# Designing a minibinder against a PhnB-like protein

The target is a PhnB-like domain-containing protein from Enterococcus, and the binder is a 63-residue minibinder.

Target sequence: MKQPVTFISVTEHAKKQMDFYVDVFPNTTIQSTTYYDEYPERVLNGQLDLNGTLLYFLEMGPENPVTLGWNLSLFVEMDTEEEFDRIFSALSAEGVVIMGPEAAGSFKKVTWLTDKFGVTWQFVFADK

Starting design: RSRAERKAEAFQRAKDLGLAGNLDEALAILEEILKAFAEEGNDNEDLFKRVIFYHHIYEILAR

Folding the sequences together gives this model.
């Protein structure tokens, strides 16, 4: 079996979404983007390398709306408090903070949020 | 005192214990709260999400 890749179908604006993640996350790049022939700005297949983890994107178009639930999320441990604070600030903007940031056990900061594109994240940071 | 208030108070104790490094005791309390939700019904979605998240975080830390 080859390693599975998370494939995210979105209603629209997948290119903006991938560009946003490139701007926010470290070591994050768009590996390829292809578009529908009939809709040259609509992403048929986008491939994001999120700090070594592949995320694929597909636009359904506004005629086929889809919603990603908070019950699927990406869990990320941050290396520094500055990194946690910067990424939290960027992803929580126009999003929904479900919990935190707050201390929990030996984690100095934990948070659970859904970003403005509907992707849900859990971020943690522990002092070393 | 209501059932909801008792769950909230227990949750605060679990958070305080976790901050003090007493993860096993904190987890035990969180599990009792989850059992209470299962027996009594989930009438507080916000607290339920908080308890689930803290239980998950403390399980990771306890490993």
């Amino acid at each position: 079996m080859k390693q599975p890749v998370t494939f995210i179908s979105v209603t629209e604006h997948a290119k903006k979404q991938m560009d946003f993640y490139v701007d926010v996350f470290p070591n994050t790049t768009i590996q390829s983007t292809t578009y529908y022939d009939e809709y040259p700005e609509r992403v048929l297949n986008g491939q994001l390398d999120l700090n070594g983890t592949l995320l694929y994107f597909l636009e359904m178009g506004p005629e086929n709306p889809v919603t990603l639930g908070w019950n699927l999320s990406l869990f990320v441990e941050m290396d520094t408090e500055e990194e946690f604070d910067r990424i939290f600030s960027a992803l929580s903007a126009e999003g929904v903070v479900i919990m935190g940031p707050e201390a929990a056990g030996s984690f100095k900061k934990v948070t659970w949020l859904t970003d403005k594109f509907g992707v849900t994240w859990q971020f943690v940071f522990a002092d070393k | 005192r209501s059932r909801a208030e008792r769950k909230a108070e227990a949750f605060q104790r679990a958070k305080d214990l976790g901050l003090a490094g007493n993860l096993d005791e904190a987890l035990a309390i969180l599990e009792e709260i989850l059992k209470a939700f299962a027996e009594e019904g989930n009438d507080n979605e916000d607290l339920f999400k908080r308890v689930i998240f803290y239980h998950h975080i403390y399980e990771i830390l306890a490993r």

Every structure here is a computed model, and every outcome is a prediction derived from such models, not a laboratory measurement.

## 1. F to M at position 53

The first edit to the starting design was F to M at position 53, and its predicted effect on binding was neutral. F53 sits on the binder's third helix, where its ring covered a mostly hydrophobic patch of the target: M99, V110, T111, W112 and Q122. M53 kept all of these contacts except the one with T111. Methionine is also large and apolar, which probably explains why it could stand in for phenylalanine. With no gain to carry forward, the starting design remained the current lead.

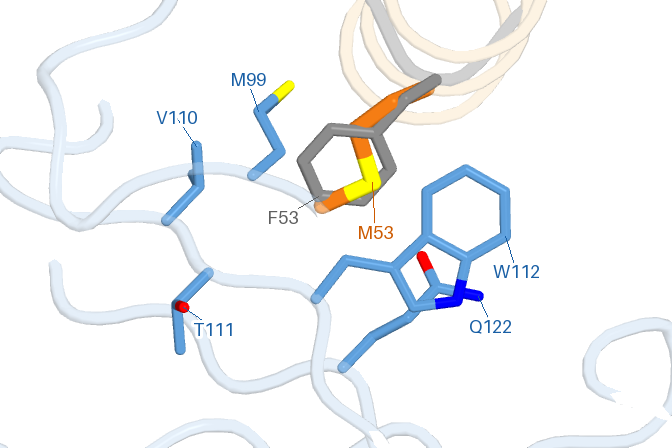
Edit F to M at position 53, with the old side chain in gray, the new one in orange and target residues M99, V110, T111, W112 and Q122 in blue. These views use one predicted model apiece and draw its polar contacts as dashes; the text counts only contacts that most of the models share.

## 2. Y to Q at position 54

Y to Q at position 54 left the predicted binding about where it was. In the current lead, Y54 lay against the target's M99 and A104 and hydrogen-bonded to E102. Q54 lost that hydrogen bond and kept only slight contact with M99 and A104. Elsewhere, the binder's K49 gained contact with I98, and I52 gained contact with W70. Those new contacts may have offset the loss, though the model cannot prove it. The edit was not carried forward.

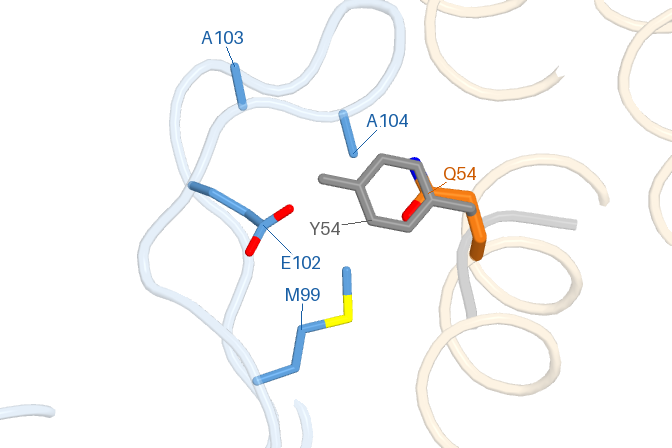
Edit Y to Q at position 54, shown with target residues M99, E102, A103 and A104.

## 3. I to A at position 57, with I to L at position 60

This design combined I to A at position 57 with I to L at position 60, and the pair was disfavored by the calculation. In the current lead, I57 filled space against the target's F107 and V110, while I60 rested on F75. With both edits in place, the model no longer settled on a reliable arrangement for either residue. Alanine is much smaller than isoleucine, so lost packing at position 57 is a plausible cause, but this design alone cannot separate the two edits. The current lead stayed unchanged.

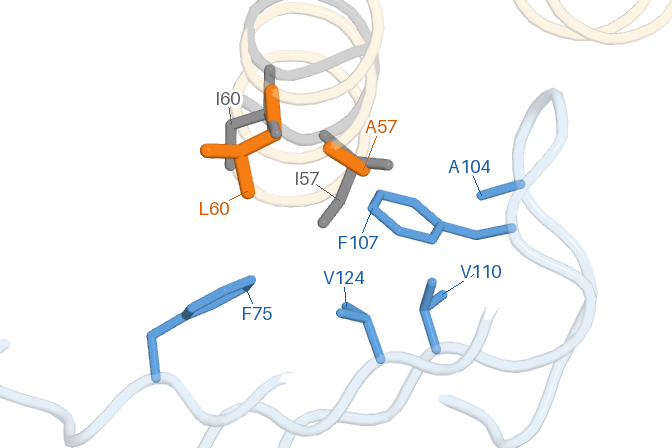
Edits I to A at position 57 and I to L at position 60, shown with target residues F75, A104, F107, V110 and V124.

## 4. I to A at position 57

Here I to A at position 57 was made alone, and it was predicted to impair binding. I57 had packed against F107 and V110 on the target; A57 had no dependable placement there. This design isolates the edit, showing that the change at position 57 is enough to weaken the modelled interaction without any help from position 60. The likely reason is size: alanine's single methyl group offers little surface to a large aromatic ring and a valine. The lead kept its isoleucine.

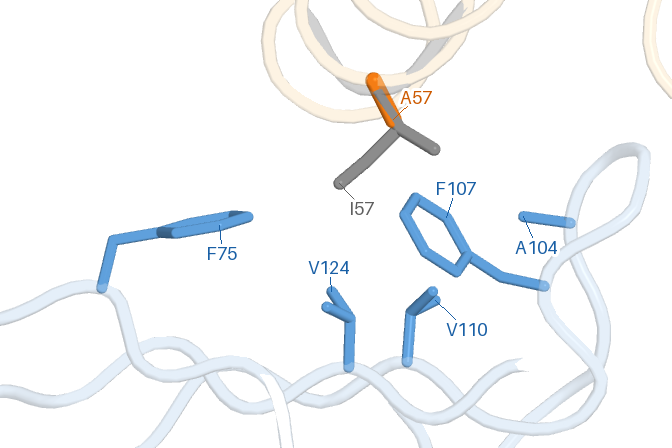
Edit I to A at position 57, laid onto the earlier design's pose, with target residues F75, A104, F107, V110 and V124.

## 5. R to E at position 50, with Y to W at position 58

R to E at position 50 and Y to W at position 58 were made together, and the modelled interaction got weaker. R50 had touched the target's M99 and formed a salt bridge with E102, while Y58 had rested on A104. Neither replacement was positioned with confidence. Glutamate would put a negative charge near the negative E102, where the arginine had been positive, so repulsion probably contributed. How much the tryptophan mattered cannot be told from this pair. Neither edit was kept.

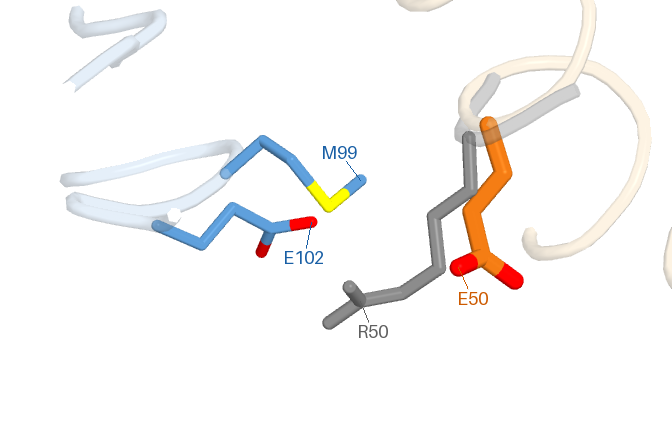
Edit R to E at position 50, shown with target residues M99 and E102.

## 6. L to W at position 19, with Y to K at position 54

The next design joined L to W at position 19, on the first helix, with Y to K at position 54, on the third. Together they were predicted to destabilize the complex. L19 had packed on the target's A103, and Y54 had combined contact with M99 and A104 with a hydrogen bond to E102. The model gave no trustworthy position for either new side chain. Tryptophan is far bulkier than leucine and may have crowded the small alanine, but the lysine could equally be involved. The current lead was retained.

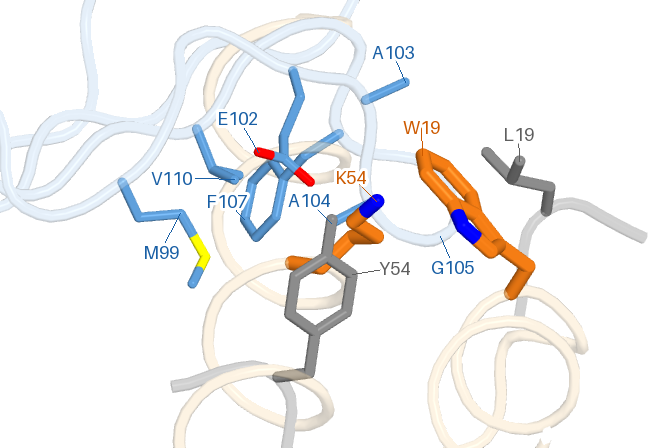
Edits Y to K at position 54 and L to W at position 19, laid onto the earlier design's pose, with target residues M99, E102, A103, A104, G105, F107 and V110.

## 7. F to M at position 53, with Y to P at position 54

This design paired F to M at position 53 with Y to P at position 54, and its predicted effect was negative. Before the edits, F53 covered M99, V110, T111, W112 and Q122, and Y54 contacted M99 and A104 while hydrogen-bonding to E102. Afterwards, neither position had a reliable modelled contact. The methionine had been neutral on its own, so suspicion falls on the proline or on the combination. Proline fits poorly inside a helix, which may have disturbed the binder's own shape. The lead did not change.

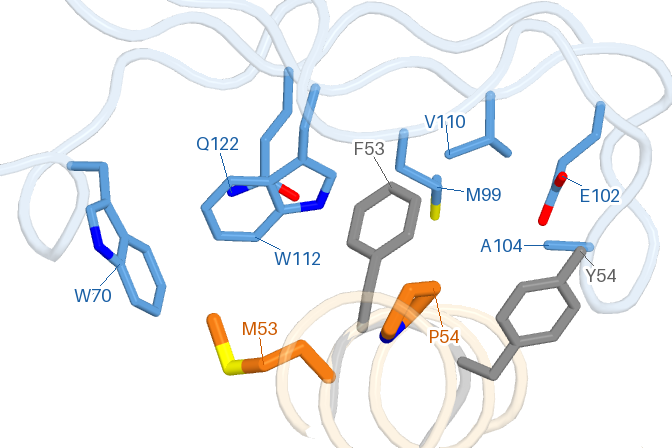
Edits F to M at position 53 and Y to P at position 54, shown with target residues W70, M99, E102, A104, V110, W112 and Q122.

## 8. L to W at position 19, with F to Y at position 53

L to W at position 19 returned, this time with F to Y at position 53, and the calculation disfavored the pair. The current lead had L19 against the target's A103 and F53 across M99, V110, T111, W112 and Q122. The edited design gave no confident view of either contact. Tyrosine keeps the aromatic ring but adds a polar hydroxyl, which may suit this largely hydrophobic patch less well. The tryptophan is just as open to blame, since neither edit was tested alone. Both were dropped.

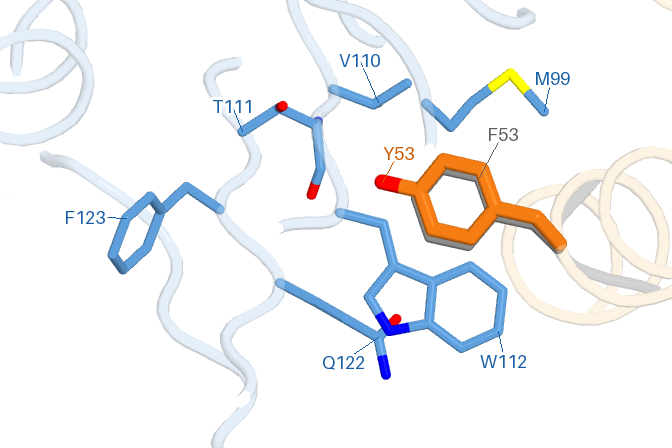
Edit F to Y at position 53, shown with target residues M99, V110, T111, W112, Q122 and F123.

## 9. I to V at position 57

I to V at position 57 made no real difference to predicted binding. V57 stayed in contact with both F107 and V110 of the target, just as I57 had. Around it, the binder's L19 moved its contact from A103 to G105, and Y58 lost its contact with A104. Valine is only slightly smaller than isoleucine and equally apolar, which probably explains why it was tolerated where alanine was not. The current lead kept isoleucine.

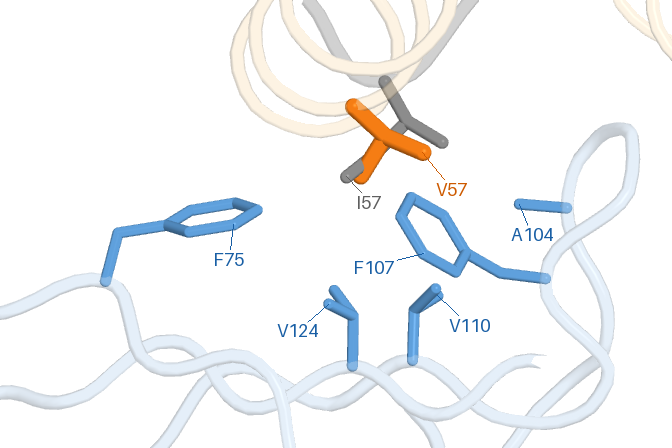
Edit I to V at position 57, shown with target residues F75, A104, F107, V110 and V124.

## 10. Y to M at position 54

Y to M at position 54 was predicted to improve binding. M54 kept the tyrosine's contacts with the target's M99 and A104 but gave up the hydrogen bond to E102. Other binder residues made new contacts: F11 reached M99, K15 formed a salt bridge with E102, and K49 touched I98. Methionine's apolar side chain suits M99 and A104, and the lysine may have compensated for the lost hydrogen bond. This design became the current lead, so later edits were built on M54.

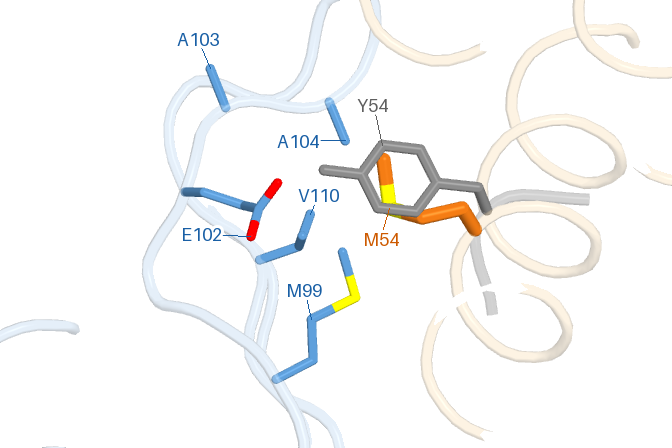
Edit Y to M at position 54, shown with target residues M99, E102, A103, A104 and V110.

## 11. R to M at position 1, with H to Q at position 56

R to M at position 1 and H to Q at position 56 were added together, and the pair was favored by the calculation. Position 1 lies in a loop and had no lasting contact with the target before or after. On the third helix, Q56 preserved the hydrogen bond that H56 had made to the target's Q122. The contacts therefore do not explain the gain, and it cannot be assigned to either edit. Both were carried forward in a new current lead.

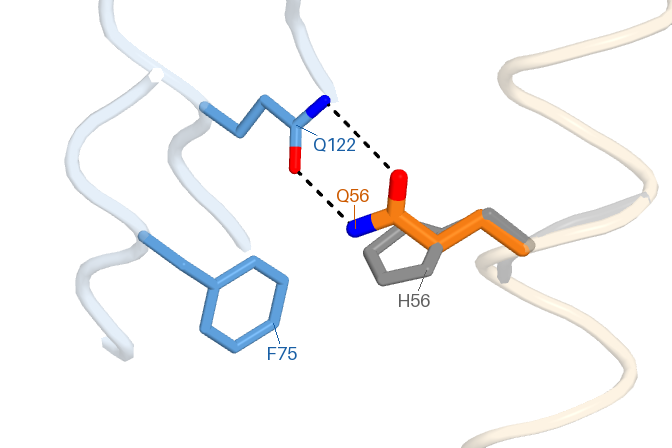
Edit H to Q at position 56, shown with target residues F75 and Q122.

## 12. I to F at position 52

I to F at position 52 was predicted to destabilize the complex by a wide margin. I52 had made only marginal contact with the target's W112, and F52 made no lasting contact at all. So small a change in contacts does not account for so large a drop. One possibility is that the bulkier aromatic ring did not fit where isoleucine had, but the model does not show this directly. The lead kept I52.

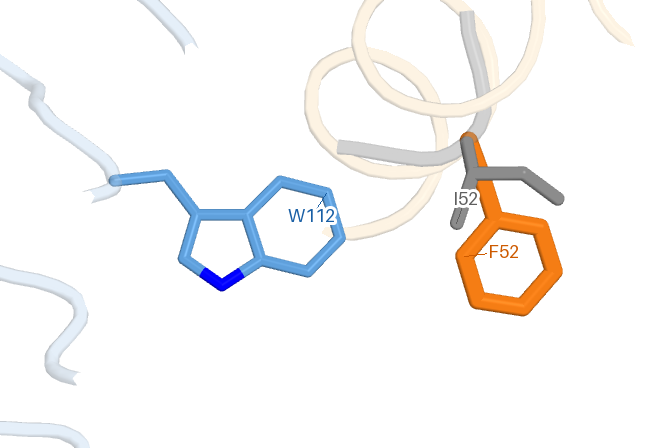
Edit I to F at position 52, shown with target residue W112.

## 13. R to L at position 50, with F to V at position 53

This design combined R to L at position 50 with F to V at position 53, and the modelled interaction became much weaker. In the current lead, R50 lay along the target's M99, and F53 spanned M99, V110, T111, W112 and Q122. Neither new residue could be placed with confidence. Valine is much smaller than phenylalanine and would cover less of that broad patch, a likely part of the problem. The leucine also removed a positive charge, and the two effects cannot be separated. Neither edit survived.

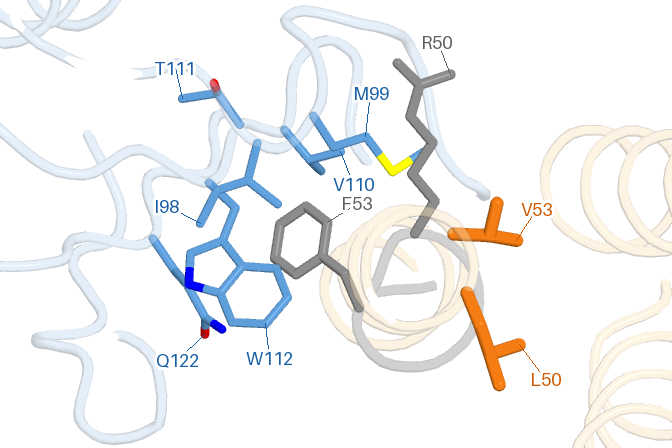
Edits F to V at position 53 and R to L at position 50, laid onto the earlier design's pose, with target residues I98, M99, V110, T111, W112 and Q122.

## 14. F to E at position 53, with L to F at position 61

F to E at position 53 came with L to F at position 61, and the predicted effect was strongly negative. F53 had covered the same five target residues, M99, V110, T111, W112 and Q122, while L61 had packed on G105 and F107. Confidence in both contacts disappeared. Glutamate places a charge where an apolar ring had been, a poor match for M99, V110 and W112. That probably hurt, although the edit at position 61 may have added to the damage. The current lead stood.

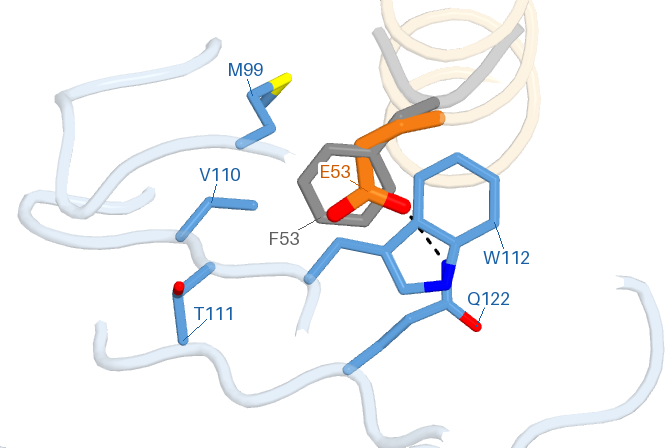
Edit F to E at position 53, shown with target residues M99, V110, T111, W112 and Q122.

## 15. R to K at position 50, with E to G at position 59

R to K at position 50 and E to G at position 59 together were predicted to stabilize the complex. K50 held the contact with the target's M99 that R50 had made, and it kept the positive charge. Position 59 had no steady contact with the target in either version. Meanwhile, the binder's I52 gained contacts with W70 and W112, which may have helped. Nothing here shows which edit was responsible. Both entered the new current lead.

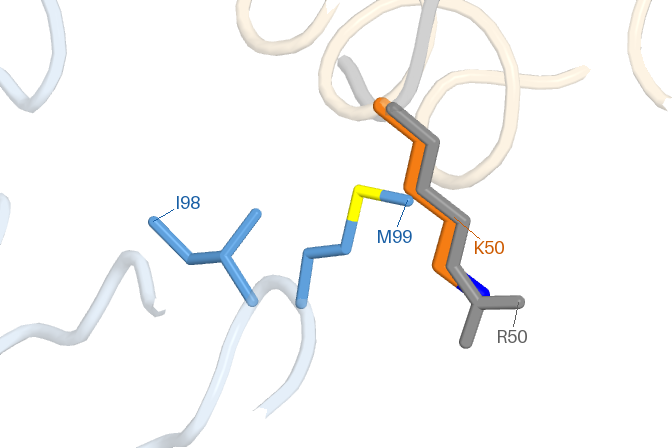
Edit R to K at position 50, shown with target residues I98 and M99.

## 16. K to E at position 15, with E to D at position 45

The last design paired K to E at position 15 with E to D at position 45, and it was predicted to impair binding. K15, on the first helix, had formed a salt bridge with the target's E102; E15 instead brought a like charge close to it. E45 had only grazed W70, and D45 lost even that. Repulsion at E102 is the likelier cause, since the second edit kept its charge and changed little contact, but the pair was never split. The current lead stayed in place.

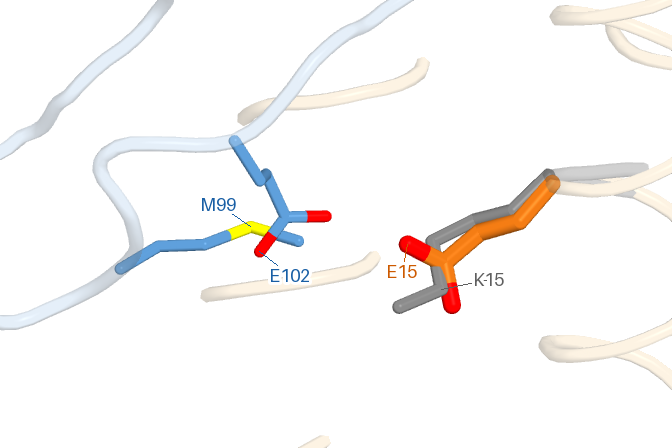
Edit K to E at position 15, shown with target residues M99 and E102.

## The final design

The overall best was the design from trial 15. It carries R to M at position 1, R to K at position 50, Y to M at position 54, H to Q at position 56 and E to G at position 59. Its predicted binding is far better than that of the starting design, and its interface is modelled with confidence.

Final design: MSRAERKAEAFQRAKDLGLAGNLDEALAILEEILKAFAEEGNDNEDLFKKVIFMHQIYGILAR

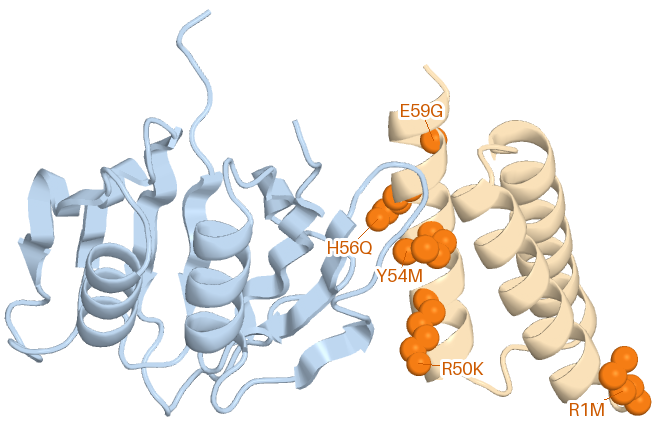
The whole final complex, with the target in pale blue, the binder in pale orange and the side chains that differ from the start as orange spheres.

## What this target wants from a binder

The predictions favor a third helix that presents a broad apolar face. At its center, position 53 calls for a large apolar side chain against the target's M99, V110 and W112. Phenylalanine and methionine both served; designs with valine, glutamate or tyrosine there fell back, though always alongside another edit.

Position 57 needs a branched apolar residue against F107 and V110: isoleucine or valine, not alanine. Position 54 does best with methionine against M99 and A104. Glutamine was merely tolerated, while lysine and proline appeared only in pairs that lost ground. Position 52 favors isoleucine, near W70 and W112, over phenylalanine.

Around E102, the predictions favor positive charge. K15 forms a salt bridge with it, and lysine at position 50 keeps a positive charge nearby while touching M99. Glutamate at either position came with weaker predicted binding, though never as a lone edit. Q56 keeps a useful polar link to Q122.

L19, Y58, I60 and L61 complete the modelled contacts, and the edits tried there, mostly to larger aromatic residues, came only in losing pairs. Leaving them alone is the cautious choice. The edits at positions 1 and 59 belonged to improved designs without touching the target, so their own value remains open.